# Reading an antibody interface on a CHC2 zinc finger domain

The target is the CHC2 zinc finger domain-containing protein from Pelagicoccus sp. SDUM812002.

Target sequence: MGKYVNKDSVLRIKKAVEICDHIQSQFPLRRDGELLRGCSPFCGDPRNQCLAVDRTKQRFRCERTGIAGDVIEFEMRSNGIEFVEAVEMLALEYDVYIEYGRTRGFENRRRLNRQ

Starting antibody, heavy and light variable chains, each numbered sequentially from its first residue: VH: QVQLQQSGAELVKPGASVKLSCKASGYNFNRDIIYWVKQRPGQGLEWIGEIYTTDDDTNFNEKFKSKATLTVDKSSSTAYMQLSSLTSEDSAVYYCTRYGAFTYWGQGTLVTVSA VL: DIQMTQSPASLSVSVGETVTITCRASENINGALAWYQQKQGKSPQLLVYAASELADGVPSRFSGSGSGTQYSLKINSLQSEDFGSYYCQHTYGMTFTFGGGTKLEIK

This is the structural model for those sequences.
Amino acid sequence: MGKYVNKDSVLRIKKAVEICDHIQSQFPLRRDGELLRGCSPFCGDPRNQCLAVDRTKQRFRCERTGIAGDVIEFEMRSNGIEFVEAVEMLALEYDVYIEYGRTRGFENRRRLNRQ
Amino acid sequence: QVQLQQSGAELVKPGASVKLSCKASGYNFNRDIIYWVKQRPGQGLEWIGEIYTTDDDTNFNEKFKSKATLTVDKSSSTAYMQLSSLTSEDSAVYYCTRYGAFTYWGQGTLVTVSA
Amino acid sequence: DIQMTQSPASLSVSVGETVTITCRASENINGALAWYQQKQGKSPQLLVYAASELADGVPSRFSGSGSGTQYSLKINSLQSEDFGSYYCQHTYGMTFTFGGGTKLEIK
Repeated sequence: MGKYVNKDSVLRIKKAVEICDHIQSQFPLRRDGELLRGCSPFCGDPRNQCLAVDRTKQRFRCERTGIAGDVIEFEMRSNGIEFVEAVEMLALEYDVYIEYGRTRGFENRRRLNRQ
Repeated sequence: QVQLQQSGAELVKPGASVKLSCKASGYNFNRDIIYWVKQRPGQGLEWIGEIYTTDDDTNFNEKFKSKATLTVDKSSSTAYMQLSSLTSEDSAVYYCTRYGAFTYWGQGTLVTVSA
Repeated sequence: DIQMTQSPASLSVSVGETVTITCRASENINGALAWYQQKQGKSPQLLVYAASELADGVPSRFSGSGSGTQYSLKINSLQSEDFGSYYCQHTYGMTFTFGGGTKLEIK
């Protein structure tokens, strides 16, 4: 049965984690105008500088692959893990309280994806 | 399978506005980036802008900042583009797409601006 | 803004020939370059991303190459289904620009 992290917990993660500092703790980044740049873990060329990180908007983009998003997406894609696991890793790293909810196992009655 | 289903053709008068829709299915729309592209008849492609479905943040081609407004409705998995103050230069096919390692395009919406 | 100059604007070629289309950027785009195919009346489809990576399902007769400001799309042993228009696009920085396109016609 899959875990579900409630929206307030997700917001606490995004408030607690500054994307540039988080990524820079794992990968070298250099200032390039309004962006920070480094080697993208999503490209096959380890010498590339196609990872762009925007401090104002709190998101990243790999310019070669189009992989982009917020810090949770970065954790998901760089570690090959699902959303709940990425949230749990960040919560542990940054000492953020998170709350679990019930799986919406009958979302099919609406046929719409809420999560 | 991933699908981006766009709204039907529009015939509109100069000076009016039109709102185009792009309904996503077959993947998690709530963590995506939707791009919009213009193609005038017999001409090439122009990038209009993008919207992050996670937080509604947008980036635009400067040419289109005052022309286009991008929104999303997560509950219906639908992205929207509103075009304002229409002129004959706005007559085109408009595409929505998602970019990255797994790319998919909508079928396009023809907008015809006719006096 | 980064300008993309694509050439040639059109070609008429026979099935079985090899075709090369080029795209030049006004500044270094560090391999942030995609190629698209658009058949008449259809949506564009991604062929190549990251300058040289084939998208899923794209036949191996297509290949992308280049670096810096100069990029190419090559089609070996052209098939009848390959006619249409081809576009490059940079994906560098905060903006995206398409090249002017190449119309590929089969004799």

Nothing here has been tested in a laboratory; the structures and the binding outcomes alike are computed by a model.

## CDR-H1 and its neighbours

How would binding to the target shift if the starting design, the first parent, took on heavy-chain R31K/T58A and light-chain G31L/Y49T?

Result: It would probably weaken, so the parent stays. In the parent, heavy-chain R31 in CDR-H1 forms salt bridges with target D70 and E73 and packs against F83. K31 only grazes F83. Light-chain L31 gains packing on target R64, but light-chain A32 and M94 lose their packing on E63 and L35. Lysine keeps the positive charge but has a smaller charged group than arginine, which may be why it holds this acidic spot less well. The four mutations are not separated.

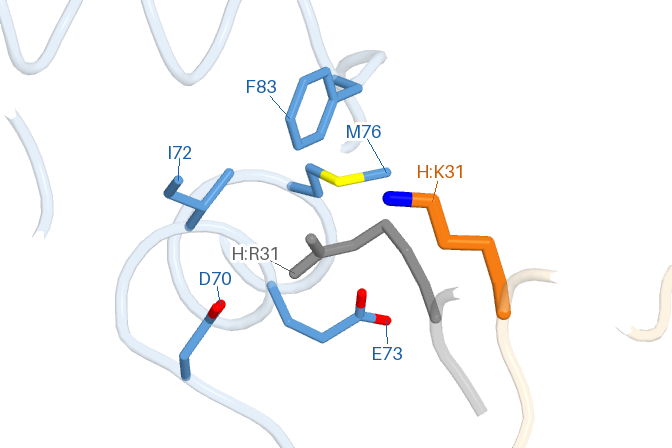
Close-up of heavy-chain R31K near target D70, I72, E73, M76 and F83, with the old side chain gray, the new one orange and the target blue. These views use one predicted model apiece and draw its polar contacts as dashes; the description keeps to bonds found in a majority of the models.

Does heavy-chain N30F/E50R make this binder stickier to the target?

Result: No, far less sticky, by prediction. N30 in CDR-H1 has no lasting target contact in the parent, while E50 in CDR-H2 forms a salt bridge with target R61. The model finds no trustworthy pose for the variant, so its new contacts cannot be read. A likely factor is charge: R50 would put a positive group where the target already presents R59 and R61. The part played by F30 is unknown. The parent is still the starting design.

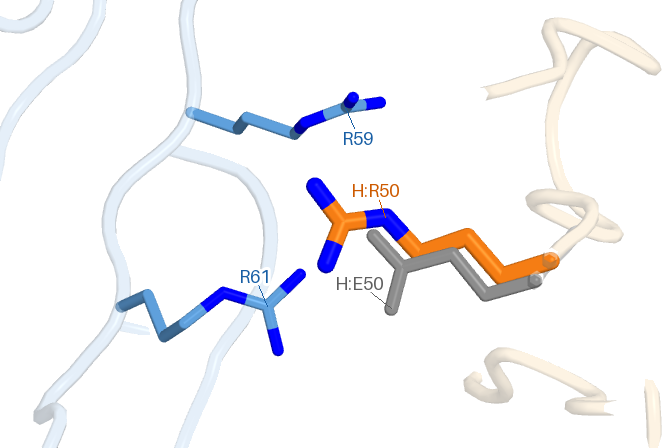
Close-up of heavy-chain E50R, laid onto the earlier design's pose, with target R59 and R61.

Can the heavy-chain I33F, light-chain Y49W variant out-bind the parent?

Result: Yes, it is predicted to, and both mutations carry forward into a new parent. Heavy-chain I33, in CDR-H1, packs on target A68; F33 covers both A68 and G69. Light-chain Y49, a framework residue, merely brushes R64, whereas W49 packs on T65. Heavy-chain Y52 also gains packing on G69 and a side-chain hydrogen bond to the backbone of D70, though D57 loses its salt bridge with R59. Larger aromatic surfaces plausibly suit this shallow, small-residue stretch, but the pair shares the credit.

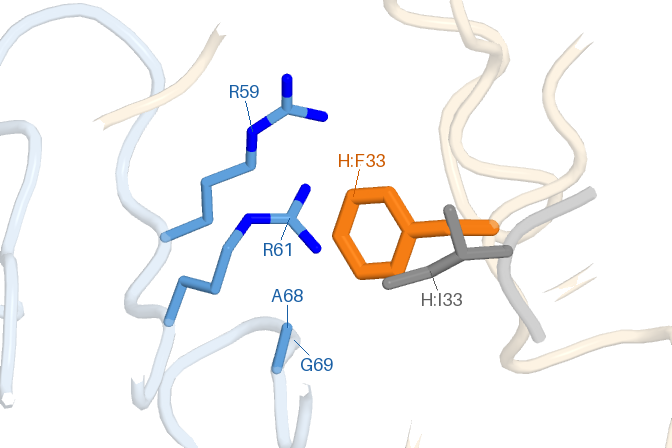
Close-up of heavy-chain I33F with target R59, R61, A68 and G69.

## CDR-L3 and the R37/E63 patch

How would binding to the target shift if the binder took on heavy-chain G100P and light-chain Y92F?

Result: It would probably not shift, and the parent stays. Light-chain Y92 in CDR-L3 hydrogen-bonds to target R37 and packs on R37 and E63. F92 lacks the hydroxyl and loses that bond, but keeps the packing. In CDR-H3, P100 grazes only T65, where G100 also touched G66 and I67. Light-chain G93 gains a backbone hydrogen bond to R61, while heavy-chain E50 loses its salt bridge there. The retained aromatic packing may matter more at position 92 than the lost hydrogen bond.

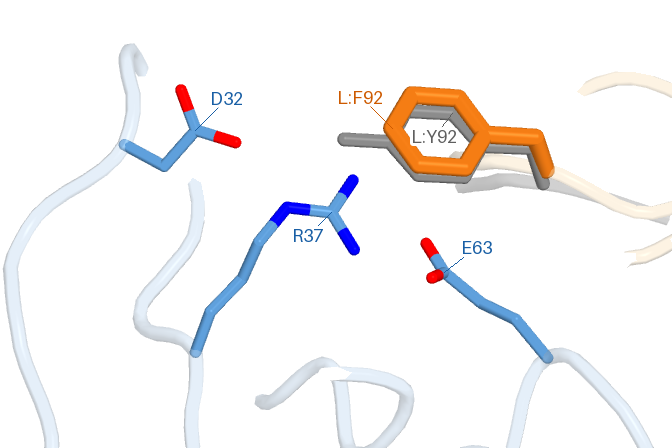
Close-up of light-chain Y92F with target D32, R37 and E63.

Does heavy-chain R31M/F33Q with light-chain A50K/Y92A make this binder stickier to the target?

Result: No, it is predicted to be less sticky, and the parent is kept. M31 packs on target E73 and M76 but gives up the salt bridges to D70 and E73. Q33 swaps the packing of F33 for a side-chain hydrogen bond to the backbone of A68. In CDR-L2, K50 still packs on R64 and adds a backbone hydrogen bond. A92 just touches E63, leaving R37 uncovered. Light-chain N30 loses its hydrogen bonds to R64. Lost charge pairing and aromatic surface probably outweigh the new polar contacts, though no single mutation can be blamed.

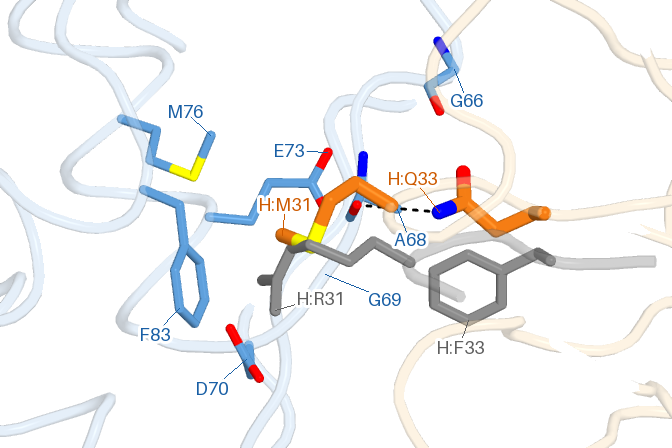
Close-up of heavy-chain R31M and F33Q with target G66, A68, G69, D70, E73, M76 and F83.

## CDR-H1 and CDR-H2 together

Can the heavy-chain R31H/E50Q variant out-bind the parent?

Result: No, it is predicted to fall far short, and the parent stays. R31 bridges target D70 and E73, and E50 bridges R61. The variant has no reliable modelled pose, so what H31 and Q50 would touch is unknown. Histidine is at most partly charged near neutral pH and glutamine is uncharged, so both mutations probably weaken charge pairing. Which one costs more cannot be told.

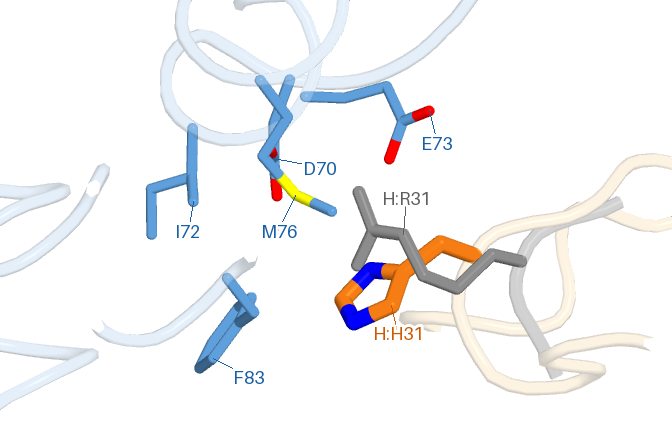
Close-up of heavy-chain R31H with target D70, I72, E73, M76 and F83.

How would binding to the target shift if the binder took on heavy-chain F33W/D57E?

Result: It would likely weaken, and by a large margin, so the parent stays. F33 packs on target A68 and G69; D57 in CDR-H2 forms a salt bridge with K57. Again the model offers no dependable pose. E57 keeps the negative charge, so charge alone does not explain the loss. Tryptophan may simply be too big for the space at position 33, but the extra length of E57 could matter too.

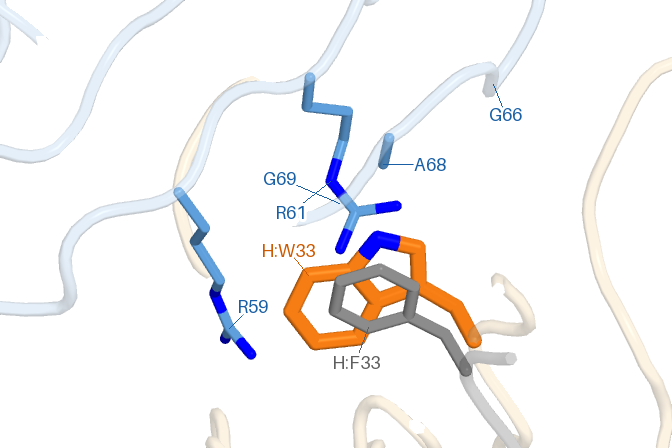
Close-up of heavy-chain F33W, laid onto the earlier design's pose, with target R59, R61, G66, A68 and G69.

Does heavy-chain F33Y/N59A with light-chain Y92R/F96R make this binder stickier to the target?

Result: No, the prediction is far less sticky, and the parent remains. Light-chain Y92 contacts target R37 and E63, and light-chain F96 packs on R61. Heavy-chain F33 packs on A68 and G69, while N59 only brushes K57. The variant's pose is too uncertain to interpret. Two added arginines near target R37 and R61 would plausibly bring repulsion; the effects of Y33 and A59 are hidden within the set.

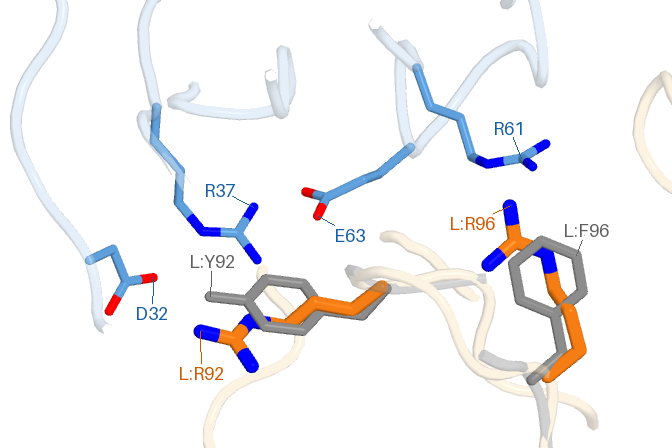
Close-up of light-chain Y92R and F96R, laid onto the earlier design's pose, with target D32, R37, R61 and E63.

## CDR-H2 and the charged surface

Can the heavy-chain Y52R, light-chain Y92K variant out-bind the parent?

Result: No, it is predicted to fall far short, leaving the parent in place. Heavy-chain Y52 packs on target G69 and hydrogen-bonds to the backbone of D70. R52 forms a salt bridge with D70 but sits close to positively charged K14. Light-chain K92 reaches D32, yet lies near R37. The whole pose shifts: heavy-chain R31 loses D70 and F83, while D55 and D57 gain salt bridges with K14 and R59. The new salt bridges probably do not repay the like-charge crowding and the lost contacts.

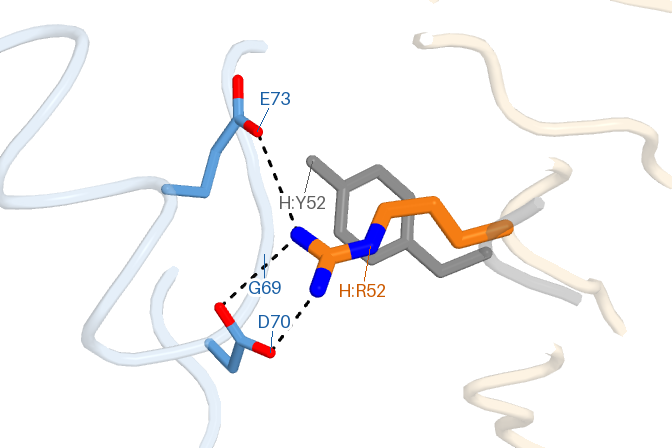
Close-up of heavy-chain Y52R, with the old binder laid onto the new pose, and target G69, D70 and E73.

How would binding to the target shift if the binder took on heavy-chain R31Y/F33I?

Result: It would likely weaken, and the parent stays. Y31 packs on target M76 and F83 but cannot replace the salt bridges of R31 with D70 and E73. I33 packs on A68 alone, without the G69 contact of F33. D55 and D57 gain salt bridges with K14 and R59, while E50 loses its bridge to R61. Greasy packing at position 31 seems a poor substitute for positive charge beside two acids, though I33 may share the blame.

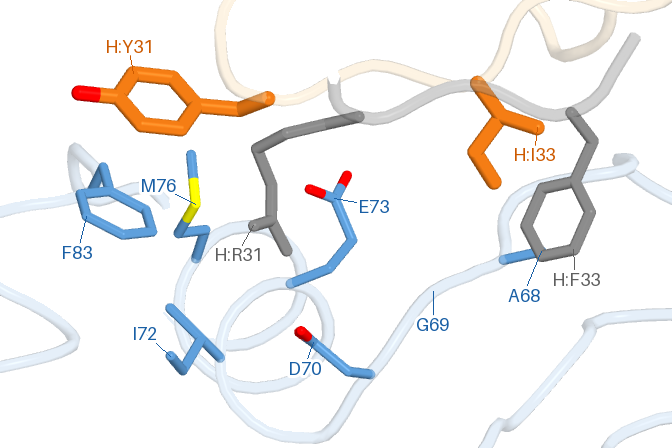
Close-up of heavy-chain R31Y and F33I with target A68, G69, D70, I72, E73, M76 and F83.

Does heavy-chain D57W/A101S make this binder stickier to the target?

Result: No, it is predicted to be far less sticky, and the parent is unchanged. D57 forms a salt bridge with target K57, whereas A101 in CDR-H3 only grazes T65. No credible pose emerges for the variant. W57 removes a negative charge facing K57 and R59, a plausible source of the loss, but S101 is not tested separately.

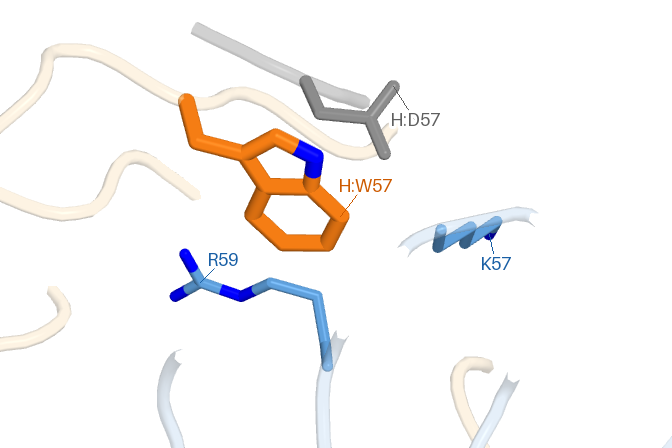
Close-up of heavy-chain D57W with target K57 and R59.

## CDR-H3 and the light-chain contacts

Can the heavy-chain Y99G, light-chain G31K variant out-bind the parent?

Result: Yes, by prediction, and both mutations join the new parent. Heavy-chain Y99 packs on target G66, and G99 gives that contact up entirely. Light-chain K31, in CDR-L1, packs on R64, which G31 only brushed. Light-chain T91 and G93 gain backbone hydrogen bonds to R61, and heavy-chain Y52 gains packing on D70, while E50 loses its bridge to R61. The longer lysine chain offers more surface, but the contacts do not show which mutation brings the gain.

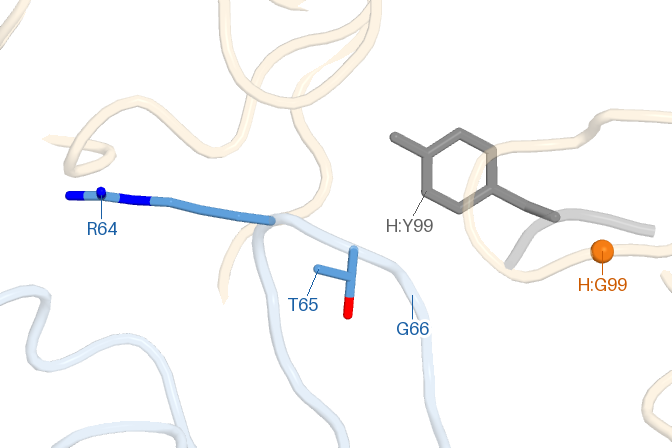
Close-up of heavy-chain Y99G with target R64, T65 and G66.

How would binding to the target shift if the binder took on heavy-chain E50K and light-chain F96S?

Result: It would likely weaken greatly, and the parent stays. In this parent, heavy-chain E50 bridges target R59, and light-chain F96 packs on R61. The variant's pose cannot be trusted. K50 would set positive against positive, and S96 is too small to replace a ring, so either could plausibly contribute.

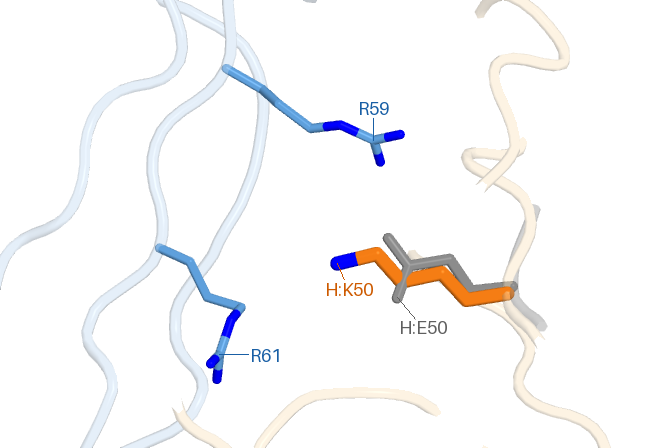
Close-up of heavy-chain E50K, laid onto the earlier design's pose, with target R59 and R61.

Does light-chain A50V/F96M make this binder stickier to the target?

Result: No, far less sticky in the prediction, and the parent holds. V50 packs on target R64 just as A50 does. M96 only skims R61, where F96 packs, and neighbouring M94 loses its packing on A52 and R61. Losing the aromatic ring beside R61 is a plausible cause, but the contacts alone hardly account for so large a drop.

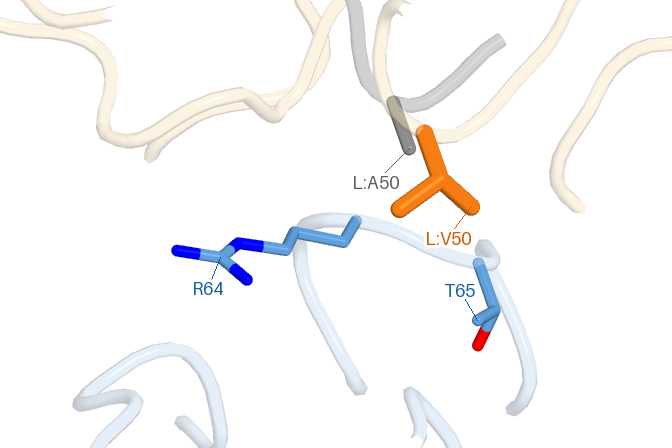
Close-up of light-chain A50V with target R64 and T65.

Can the heavy-chain F33Y/T54V/A101P, light-chain Y92K variant out-bind the parent?

Result: Yes, it is predicted to, and all four mutations carry forward. Y33 packs on target A68 but drops F33's contacts with R59 and G69. V54 and P101 make only light touches, much as T54 and A101 did. Light-chain K92 keeps packing on E63 despite sitting near R37. Heavy-chain E50 regains its bridge to R61, and G100 pairs backbone to backbone with G66, while three light-chain hydrogen bonds disappear. Opposite charge at E63 may help K92 fit, but the mixed contacts do not explain the gain.

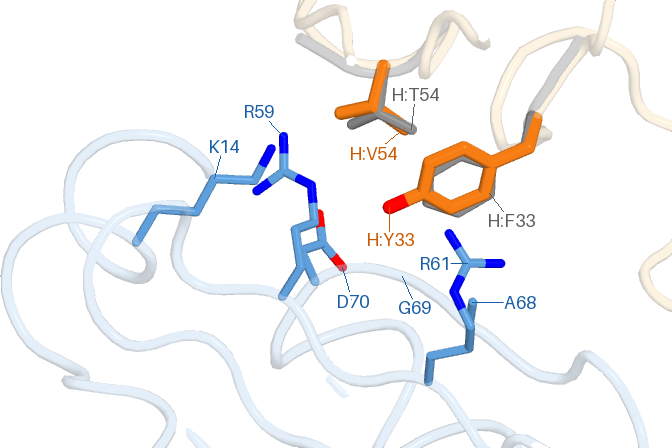
Close-up of heavy-chain F33Y and T54V with target K14, R59, R61, A68, G69 and D70.

How would binding to the target shift if the binder took on light-chain K31G/M94F?

Result: It would probably not shift, so the parent stays. F94 packs more widely than M94, adding target D54, R59 and F60 to L35, A52 and R61. G31, however, only brushes R64, where K31 packs. Heavy-chain D57 gains a bridge to R59, but E50 loses its bridge to R61, and light-chain N30 loses its side-chain hydrogen bond to R64. Broader aromatic packing may be offset by these losses.

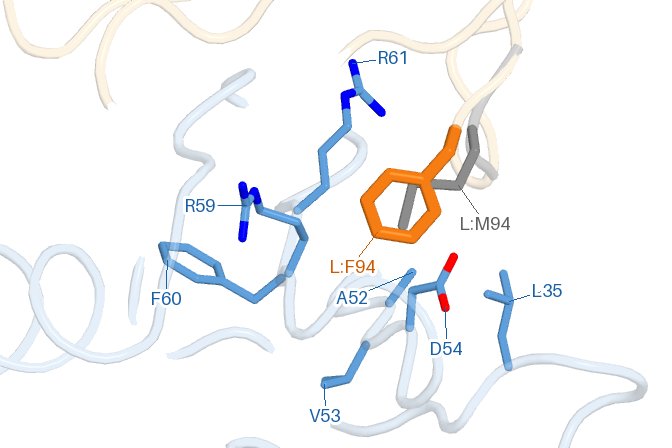
Close-up of light-chain M94F with target L35, A52, V53, D54, R59, F60 and R61.

## The final design

The overall best is the parent that enters that last comparison. It carries heavy-chain I33Y/T54V/Y99G/A101P and light-chain G31K/Y49W/Y92K relative to the start, and is predicted to bind far better.

Final antibody, heavy and light variable chains: VH: QVQLQQSGAELVKPGASVKLSCKASGYNFNRDYIYWVKQRPGQGLEWIGEIYTVDDDTNFNEKFKSKATLTVDKSSSTAYMQLSSLTSEDSAVYYCTRGGPFTYWGQGTLVTVSA VL: DIQMTQSPASLSVSVGETVTITCRASENINKALAWYQQKQGKSPQLLVWAASELADGVPSRFSGSGSGTQYSLKINSLQSEDFGSYYCQHTKGMTFTFGGGTKLEIK

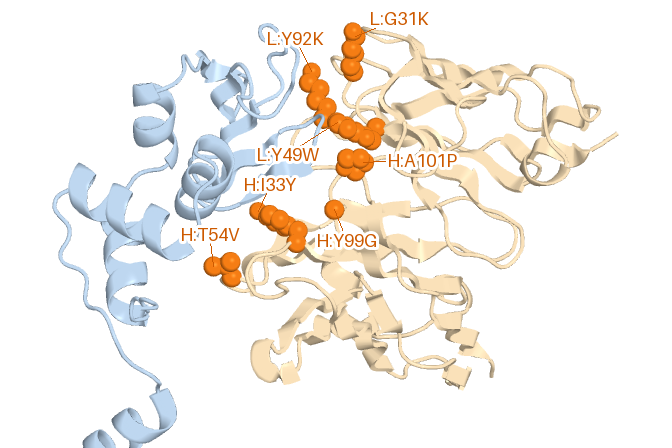
The whole final complex, with the target pale blue, the binder pale orange and the side chains that differ from the start shown as orange spheres.

## What this target wants from a binder

The predictions favor matching charge on the heavy chain. Position 31 favors arginine, facing target D70 and E73; K, M, H and Y all appear in weaker variants. Position 50 favors glutamate near R59 and R61; R, Q and K all accompany large losses. Position 57 favors aspartate near K57 and R59; even glutamate appears in a losing pair. Each of these mutations has company, so the lessons are strong hints, not isolated proofs.

Heavy-chain position 33 favors a mid-sized aromatic over A68. F and Y both appear in improved variants, though Y also appears in a poor one; W, Q and I appear only in losing sets when introduced. Y52 is best left in place, given the one replacement tried.

On the light chain, phenylalanine at 96 suits R61, since R, S and M all accompany large losses. Position 49 favors tryptophan against T65, and position 50 favors small alanine beside R64. Position 92 is more tolerant: F holds level and K appears in both a gain and a loss, while A and R appear only in losses. Lysine at 31 is compatible with improvement but not shown to be essential.

Above all, avoid placing new positive charge against the target's arginines without a nearby acid, and avoid trading the heavy chain's salt bridges for greasy packing.